The target was the UPF0235 protein HRU76_02330 from Phycisphaerae.

Target sequence: MRVKAVPGSSRDEVSGVLGDRLKVRLSAPPEGGKANRALRGLLAAALGVRTRDVTVESGAASPEKVVRVQGVNVAHARQRLLA

Starting nanobody, numbered sequentially along the chain: QVKLEESGGGLVQAGGSLRLSCAASGSISILHVMGWFRQAPGKEREFVADINLSSGTAYYADSVKGRFTIYRDNYKNTVYLQMNSLKPEDTAVYYCNALRRGFVPAYWGQGTQVTVSS

The two are predicted to dock like this:
């Protein structure tokens, strides 16, 4: 799944779609590791999987990221996050 | 606010059936997905099934597909989980889960125990 991470939020949330990307607001700092861990935790909670089931496949140091989720297909993930 | 209340759990023999119910109350017009997760002792919570409240499109975990059916009530914001052909490995606390449009966190119920004896 393609993601645009947006820093500067007061809370972590899935806020909509930006082009072909899921727009995700994060309060965590953009330093490597912290923002990515917060992103993984947010998506895991929303999709009902474990944080270890969510991996940042590309764009670890970029606001534009590709995230892989184990145990949920793409259509189901879109239903839970976007409907 | 949204409040979720589960019911229908209990003890059943392997091969038997149970129907779980989850009733949503409060600001329920903001909900778009309702469903079920379960947690067995010593294990992490896992997805079981959910349903889109508008379209009726349902998804199931592979471990329950063909045995469990989720459906919604036309009258109230209630979802049901029909659990057939129950196995001991289905033993868990079952939690109702609901998502509102465009936001996390999800809403959770208190849980209902399902125990399947062999």
């Amino acid at each position: 799944m393609r993601v645009k991470a947006v820093p500067g939020s007061s809370r972590d949330e899935v806020s909509g779609v930006l082009g072909d990307r899921l727009k995700v607001r994060l309060s965590a700092p953009p330093e490597g590791g912290k923002a990515n861990r917060a992103l993984r935790g947010l998506l895991a909670a929303a999709l009902g999987v474990r944080t270890r089931d969510v991996t940042v496949e590309s764009g670890a140091a970029s606001p534009e990221k590709v995230v892989r989720v184990q145990g949920v297909n793409v259509a189901h993930a879109r239903q839970r996050l976007l409907a | 606010q949204v409040k979720l209340e589960e019911s229908g759990g209990g003890l059943v023999q392997a091969g038997g059936s149970l129907r779980l119910s989850c009733a949503a109350s409060g600001s329920i017009s903001i909900l778009h997905v309702m469903g079920w997760f379960r947690q067995a002792p010593g294990k992490e919570r896992e997805f079981v099934a959910d349903i889109n409240l508008s379209s009726g499109t349902a998804y199931y975990a592979d471990s329950v597909k063909g045995r469990f059916t989720i459906y919604r009530d036309n009258y109230k914001n209630t979802v049901y989980l029909q659990m057939n052909s129950l196995k001991p490995e289905d033993t868990a606390v079952y939690y109702c889960n609901a998502l509102r449009r465009g936001f996390v966190p999800a809403y959770w119920g208190q849980g209902t125990q399902v125990t399947v004896s062999s």

Every structure and outcome here was computed, and none was measured.

The first mutant was V33L+N52K+G102R. The binder's Val33 in CDR1 and Asn52 in CDR2 both rested against target Gln79, while Gly102 in CDR3 grazed target Val14. Predicted binding was stronger, and this became the incumbent, the best design so far. Leu33 also reached target Arg80, Lys52 hydrogen-bonded to the backbone of target Leu82, and Arg102 formed a salt bridge with target Glu13, despite the like-charged Arg11 nearby. Longer side chains probably helped, though their shares could not be separated.

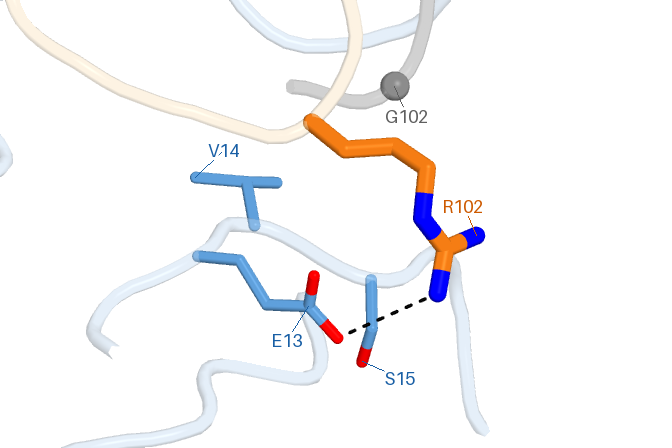
G102R beside Glu13, Val14 and Ser15, with the old side chain gray, the new one orange and target residues blue. Throughout, dashed lines are the polar contacts of just the one model drawn; a bond that most other predictions lack is treated as absent in the text.

Next came D50T+N97K+L99F+V104P. In the binder, Asp50 hydrogen-bonded to target His76 and Gln79 and paired with target Arg80, which also touched Asn97 and Leu99. Val104 lay against target Leu42 and Ala46. Computed binding went down sharply, with no reliable complex. Removing an acid and adding a lysine beside the positive Arg80 was a plausible cause.

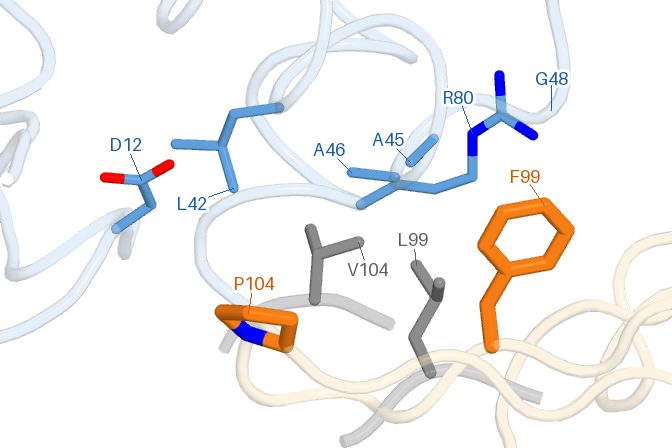
L99F and V104P with target Asp12, Leu42, Ala46 and Arg80.

K52T+N97Y+L99I+F103E replaced the binder's link to the Leu82 backbone, two of its contacts with Arg80, and the phenylalanine lying against target Arg11. Predicted binding was far weaker. The nanobody could not be placed with confidence, so any explanation was tentative, but tyrosine may have been too large for the site where Asn97 hydrogen-bonded to Arg80.

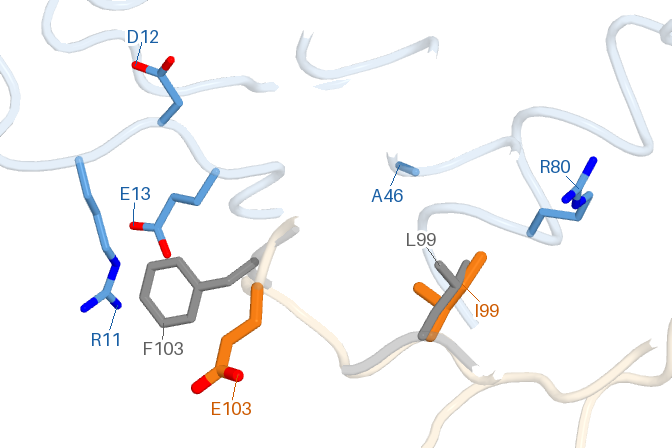
L99I and F103E near target Arg11, Glu13, Ala46 and Arg80.

K52F+Y59F+N97R+L99Y revisited binder positions 52, 97 and 99 and added Tyr59, which hydrogen-bonded to target Asn73 and leaned on His76 and Gln79. Computed binding fell steeply, again without a dependable pose. Both phenylalanines lacked the hydrogen-bonding groups they replaced, and Arg97 may have repelled target Arg80.

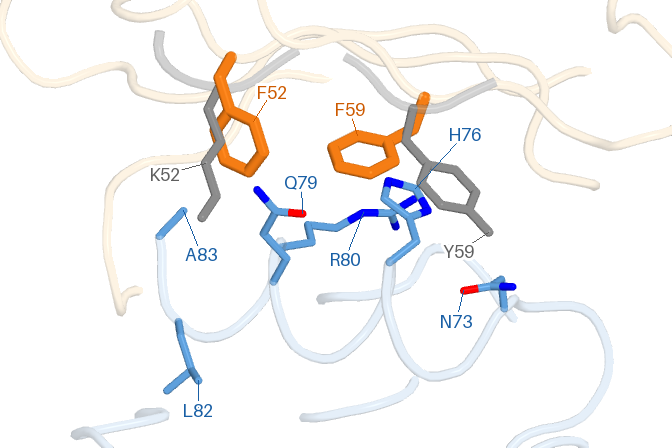
K52F and Y59F among target Asn73, His76, Gln79 and Leu82.

In H32Y+A58T+F103P+V104L, the binder gave up His32, hydrogen-bonded to the backbone of target Arg80, and Ala58, which brushed Gln79. It also exchanged Phe103, against target Arg11, and Val104, against Leu42 and Ala46. Computed binding went up, making this the incumbent. Tyr32 kept the hydrogen bond and settled against Arg80 and Ala83, Leu104 stayed on Leu42, and Thr58 and Pro103 made only glancing contact. The larger ring at 32 seemed the likeliest contributor, although it was not tested alone.

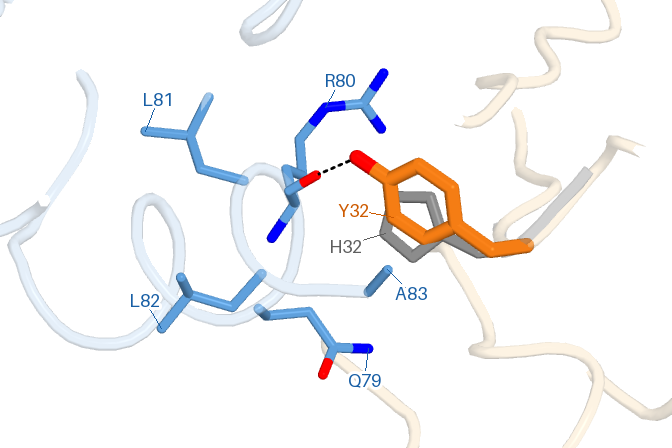
H32Y alongside the target stretch from Gln79 to Ala83.

Y59I+R102Y exchanged the binder's hydrogen-bond partner for target Asn73 and its salt-bridge partner for target Glu13. The result was much weaker predicted binding. Ile59 touched target Ala75 and Gln79, and Tyr102 lay against Arg11 and Glu13, but both polar links were gone, as was the bond from binder Asp50 to Gln79. Simple contact apparently could not replace those pairings.

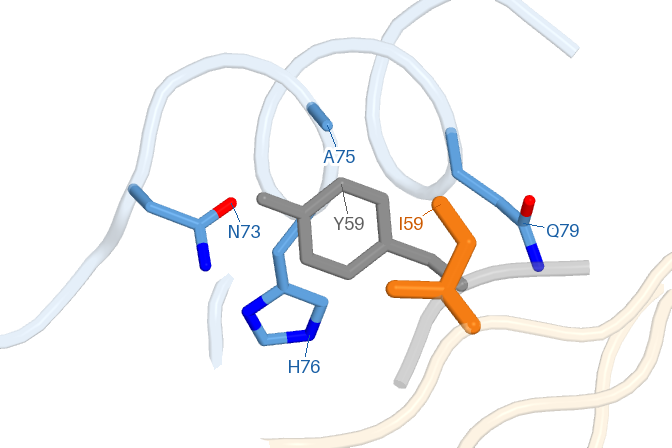
Y59I with target Asn73, Ala75, His76 and Gln79.

I30G+P105K altered a binder residue in CDR1 and another in CDR3, neither in lasting contact with the target. Computed binding rose greatly, and the mutant took over as incumbent. The new residues made no lasting contact either. However, binder Leu104 gained a backbone-to-backbone hydrogen bond with target Asp12, and framework Trp108 met target Gly48. Removing the proline may have let CDR3 settle differently, though the glycine could also have mattered.

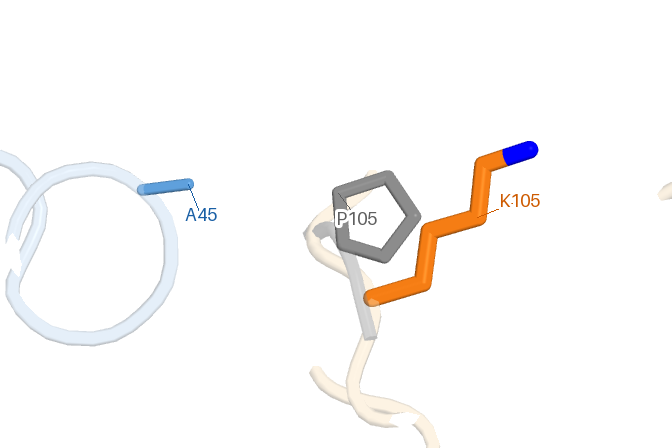
P105K shown with target Ala45.

L33V+R101G+R102D followed. Binder Leu33 sat on target Gln79 and Arg80, Arg101 on Ala83, and Arg102 paired with Glu13. Predicted binding weakened greatly. Val33 hardly reached its partners, Gly101 lost contact, and Asp102 put a negative charge beside the negative Glu13. That repulsion may have disturbed the loop, since Leu104 also lost its hold on target Asp12 and Leu42.

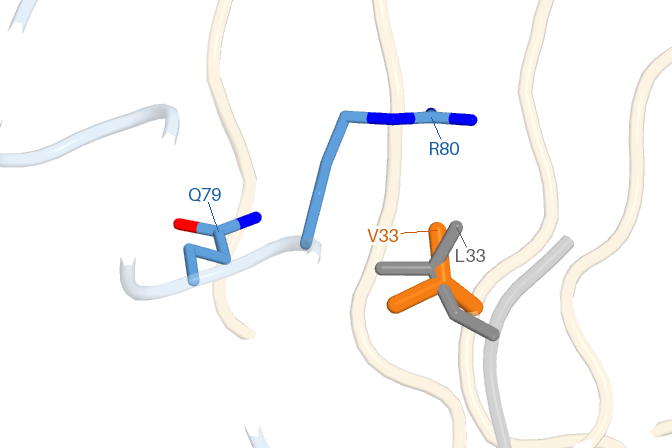
L33V next to target Gln79 and Arg80.

Y32Q+Y59W+L104F changed the binder's Tyr32, on target Arg80 and Ala83, its Tyr59, bonded to Asn73, and its Leu104, on Leu42 and Ala46. Down went computed binding, by a wide margin. Trp59 and Phe104 actually touched more of the target, with Phe104 adding Val14 and Leu81. But Gln32 only skimmed Ala83, the Asn73 bond disappeared, and binder Thr57 lost its backbone bond to Gln79. Extra bulk seemed a poor trade for those interactions.

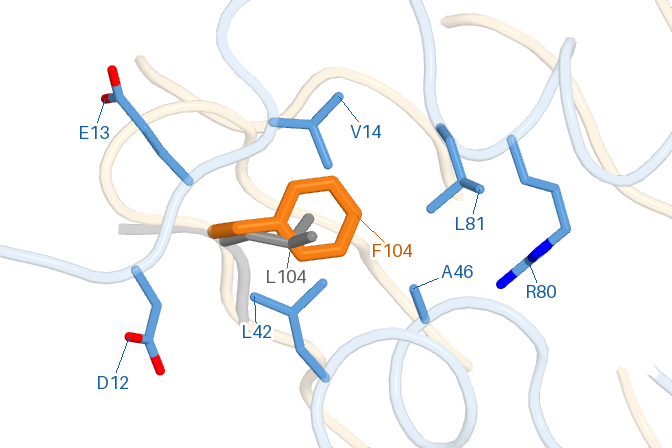
L104F among target Val14, Leu42, Ala46 and Leu81.

With Y32D+Y59N+R101Y, the same two binder tyrosines were replaced, along with the arginine resting on target Ala83. Predicted binding came out far weaker. Asp32 made no stable contact, while Tyr101 bonded to the Arg80 backbone and covered target Leu81 through Ala83. Asn59 bonded to His76 and Gln79 instead of Asn73. Meanwhile, binder Leu33, Asp50 and Lys52 lost their earlier contacts with Gln79, suggesting that the new bonds came at the cost of the existing fit.

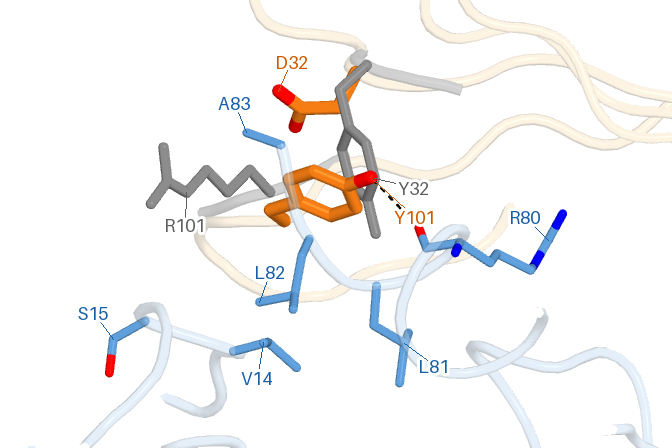
R101Y and Y32D near target Arg80, Leu81, Leu82 and Ala83.

K52Y+Y59F was confined to CDR2, where binder Lys52 bonded to the target's Leu82 backbone and Tyr59 to Asn73. There was a large drop in computed binding. Tyr52 found the backbones of target Gln79 and Arg80, but Phe59, lacking the hydroxyl, retained only His76. Binder Tyr32, Leu33 and Asp50 also lost contacts, so the new ring at 52 may have displaced its neighbours.

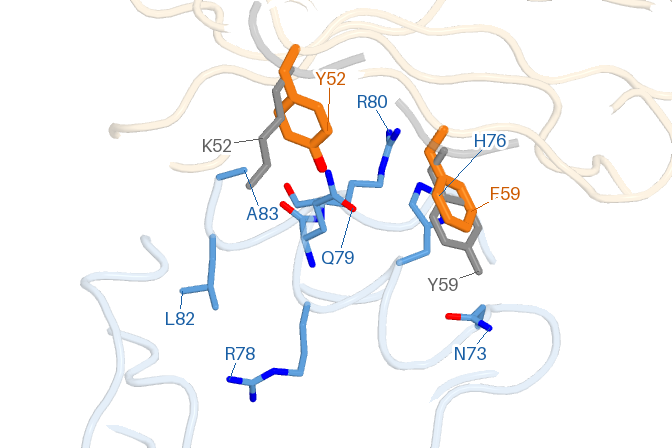
K52Y and Y59F with target Asn73, His76, Gln79, Arg80 and Leu82.

Y32K+L33V+K52N+R102G swapped three binder residues gripping the target between Gln79 and Ala83, plus the partner of Glu13. Predicted binding was weaker. Lys32 touched just Ala83, Val33 just Arg80, and Asn52 and Gly102 scarcely reached the target. Since three of these substitutions restored starting residues, the loss fitted the idea that the longer side chains had been useful.

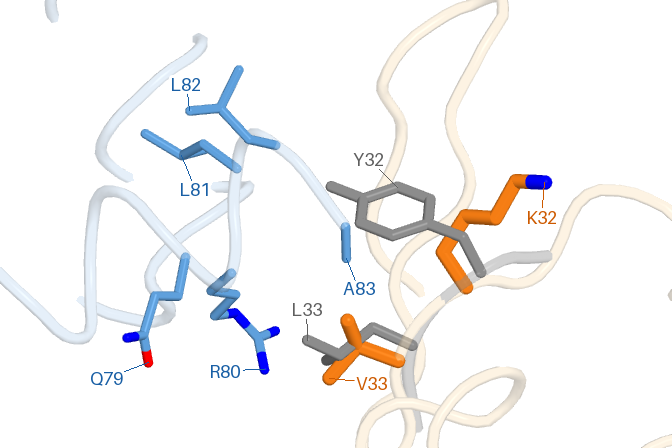
Y32K and L33V beside target Gln79, Arg80 and Ala83.

Y32R+L104P involved the binder's ring against target Arg80 and the leucine whose backbone bonded to target Asp12. Computed binding went far down, leaving no trustworthy pose. Proline has no backbone NH to donate and restricts loop shape, while Arg32 would have brought positive charge near Arg80. Either could have been responsible.

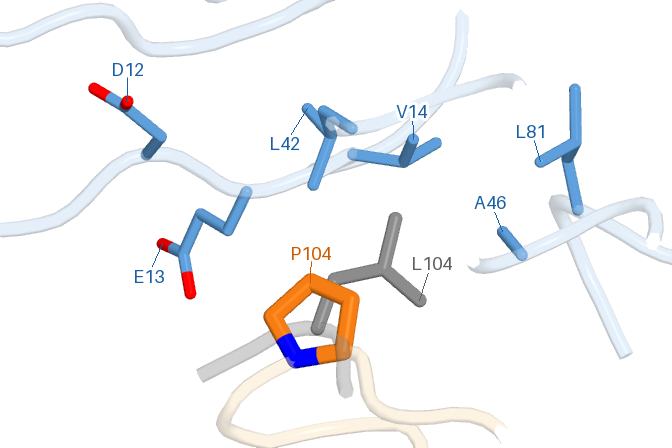
L104P with target Asp12, Val14, Leu42 and Ala46.

In D50W+R101M+P103Y, binder Asp50 had been linking target His76, Gln79 and Arg80, Arg101 lay on Ala83, and Pro103 brushed Arg11 and Asp12. Much weaker binding was predicted, and no convincing complex emerged. As with the earlier threonine, the acid facing Arg80 was gone, and tryptophan probably crowded this polar site too.

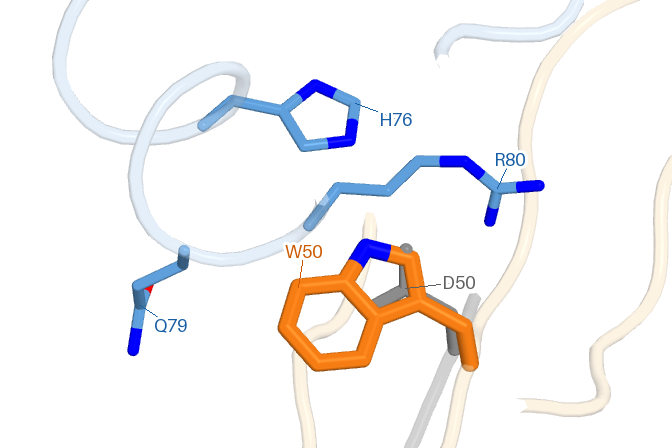
D50W facing target His76, Gln79 and Arg80.

Y32K+K52N+P103L+L104I again replaced the binder's partners for the target's Arg80 and Leu82 backbones, now alongside Pro103, near target Arg11, and Leu104, bonded to Asp12. Computed binding dropped heavily. Leu103 lay against Arg11 and Ile104 against Val14, Leu42 and Ala46, yet all three hydrogen bonds to the target backbone vanished. Their loss probably outweighed the added nonpolar contact.

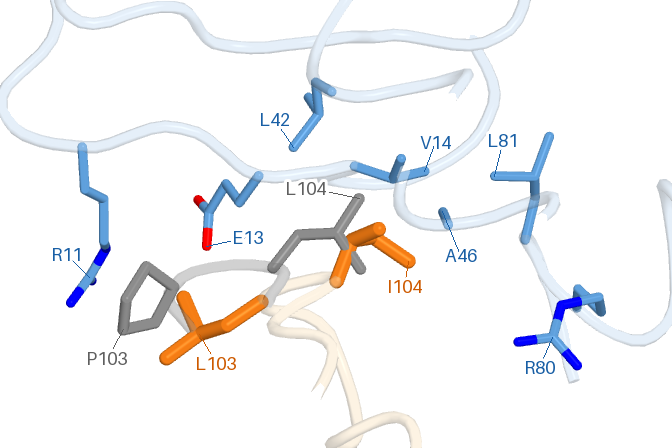
L104I and P103L near target Arg11, Val14, Leu42 and Ala46.

Y59H+N97G substituted the binder residues hydrogen-bonded to target Asn73 and Arg80. Predicted binding was far weaker, and the pose was uncertain. Histidine may have been too short to reach Asn73, and glycine offered Arg80 no side chain at all.

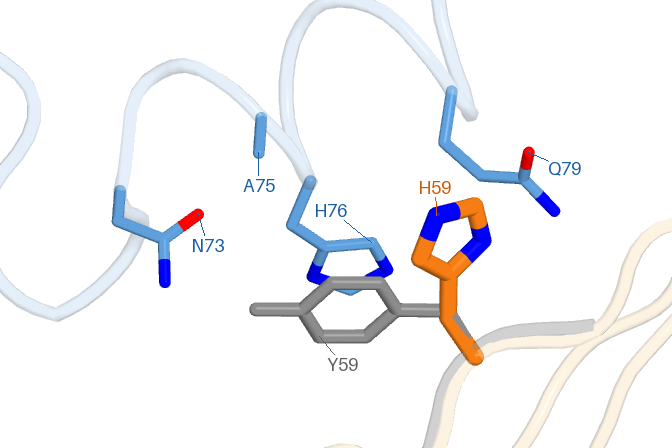
Y59H, laid onto the incumbent's pose, with target Asn73, Ala75, His76 and Gln79.

The best design overall was the incumbent established by I30G+P105K. It carried I30G+H32Y+V33L+N52K+A58T+G102R+F103P+V104L+P105K, had a confidently modelled interface, and showed far stronger predicted binding than the start.

Final sequence: QVKLEESGGGLVQAGGSLRLSCAASGSISGLYLMGWFRQAPGKEREFVADIKLSSGTTYYADSVKGRFTIYRDNYKNTVYLQMNSLKPEDTAVYYCNALRRRPLKAYWGQGTQVTVSS

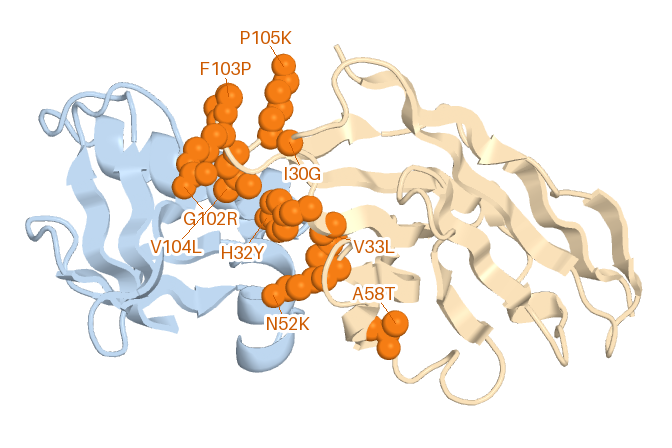
The final complex, with the target pale blue, the binder pale orange and side chains differing from the start as orange spheres.

The predictions favored a binder centred on the target's His76, Gln79 and Arg80. That meant a small acid at binder position 50, asparagine at 97, leucines at 33 and 99, and tyrosine at 32 to cover Arg80 and Ala83. Tyr59 supplied a ring and a hydroxyl for target Asn73, and Lys52 had the reach for the Leu82 backbone. In CDR3, the favored arrangement had arginine at 102 opposite target Glu13, and leucine at 104 against Leu42 and Ala46, with its backbone bonded to Asp12. Framework Phe37, Phe47 and Glu44, never varied, met target Arg80, His76 and Arg50 respectively.

The predictions argued against replacing Asp50 or Asn97, since every mutant that did so lost a reliable pose. They also disfavored like charges near target Arg80 or Glu13, proline at binder position 104, and bulk gained at the expense of hydrogen bonds. Glycine at 30 with lysine at 105 was favored without either holding the target directly. Because substitutions always came in groups, these preferences for individual positions remained inferences.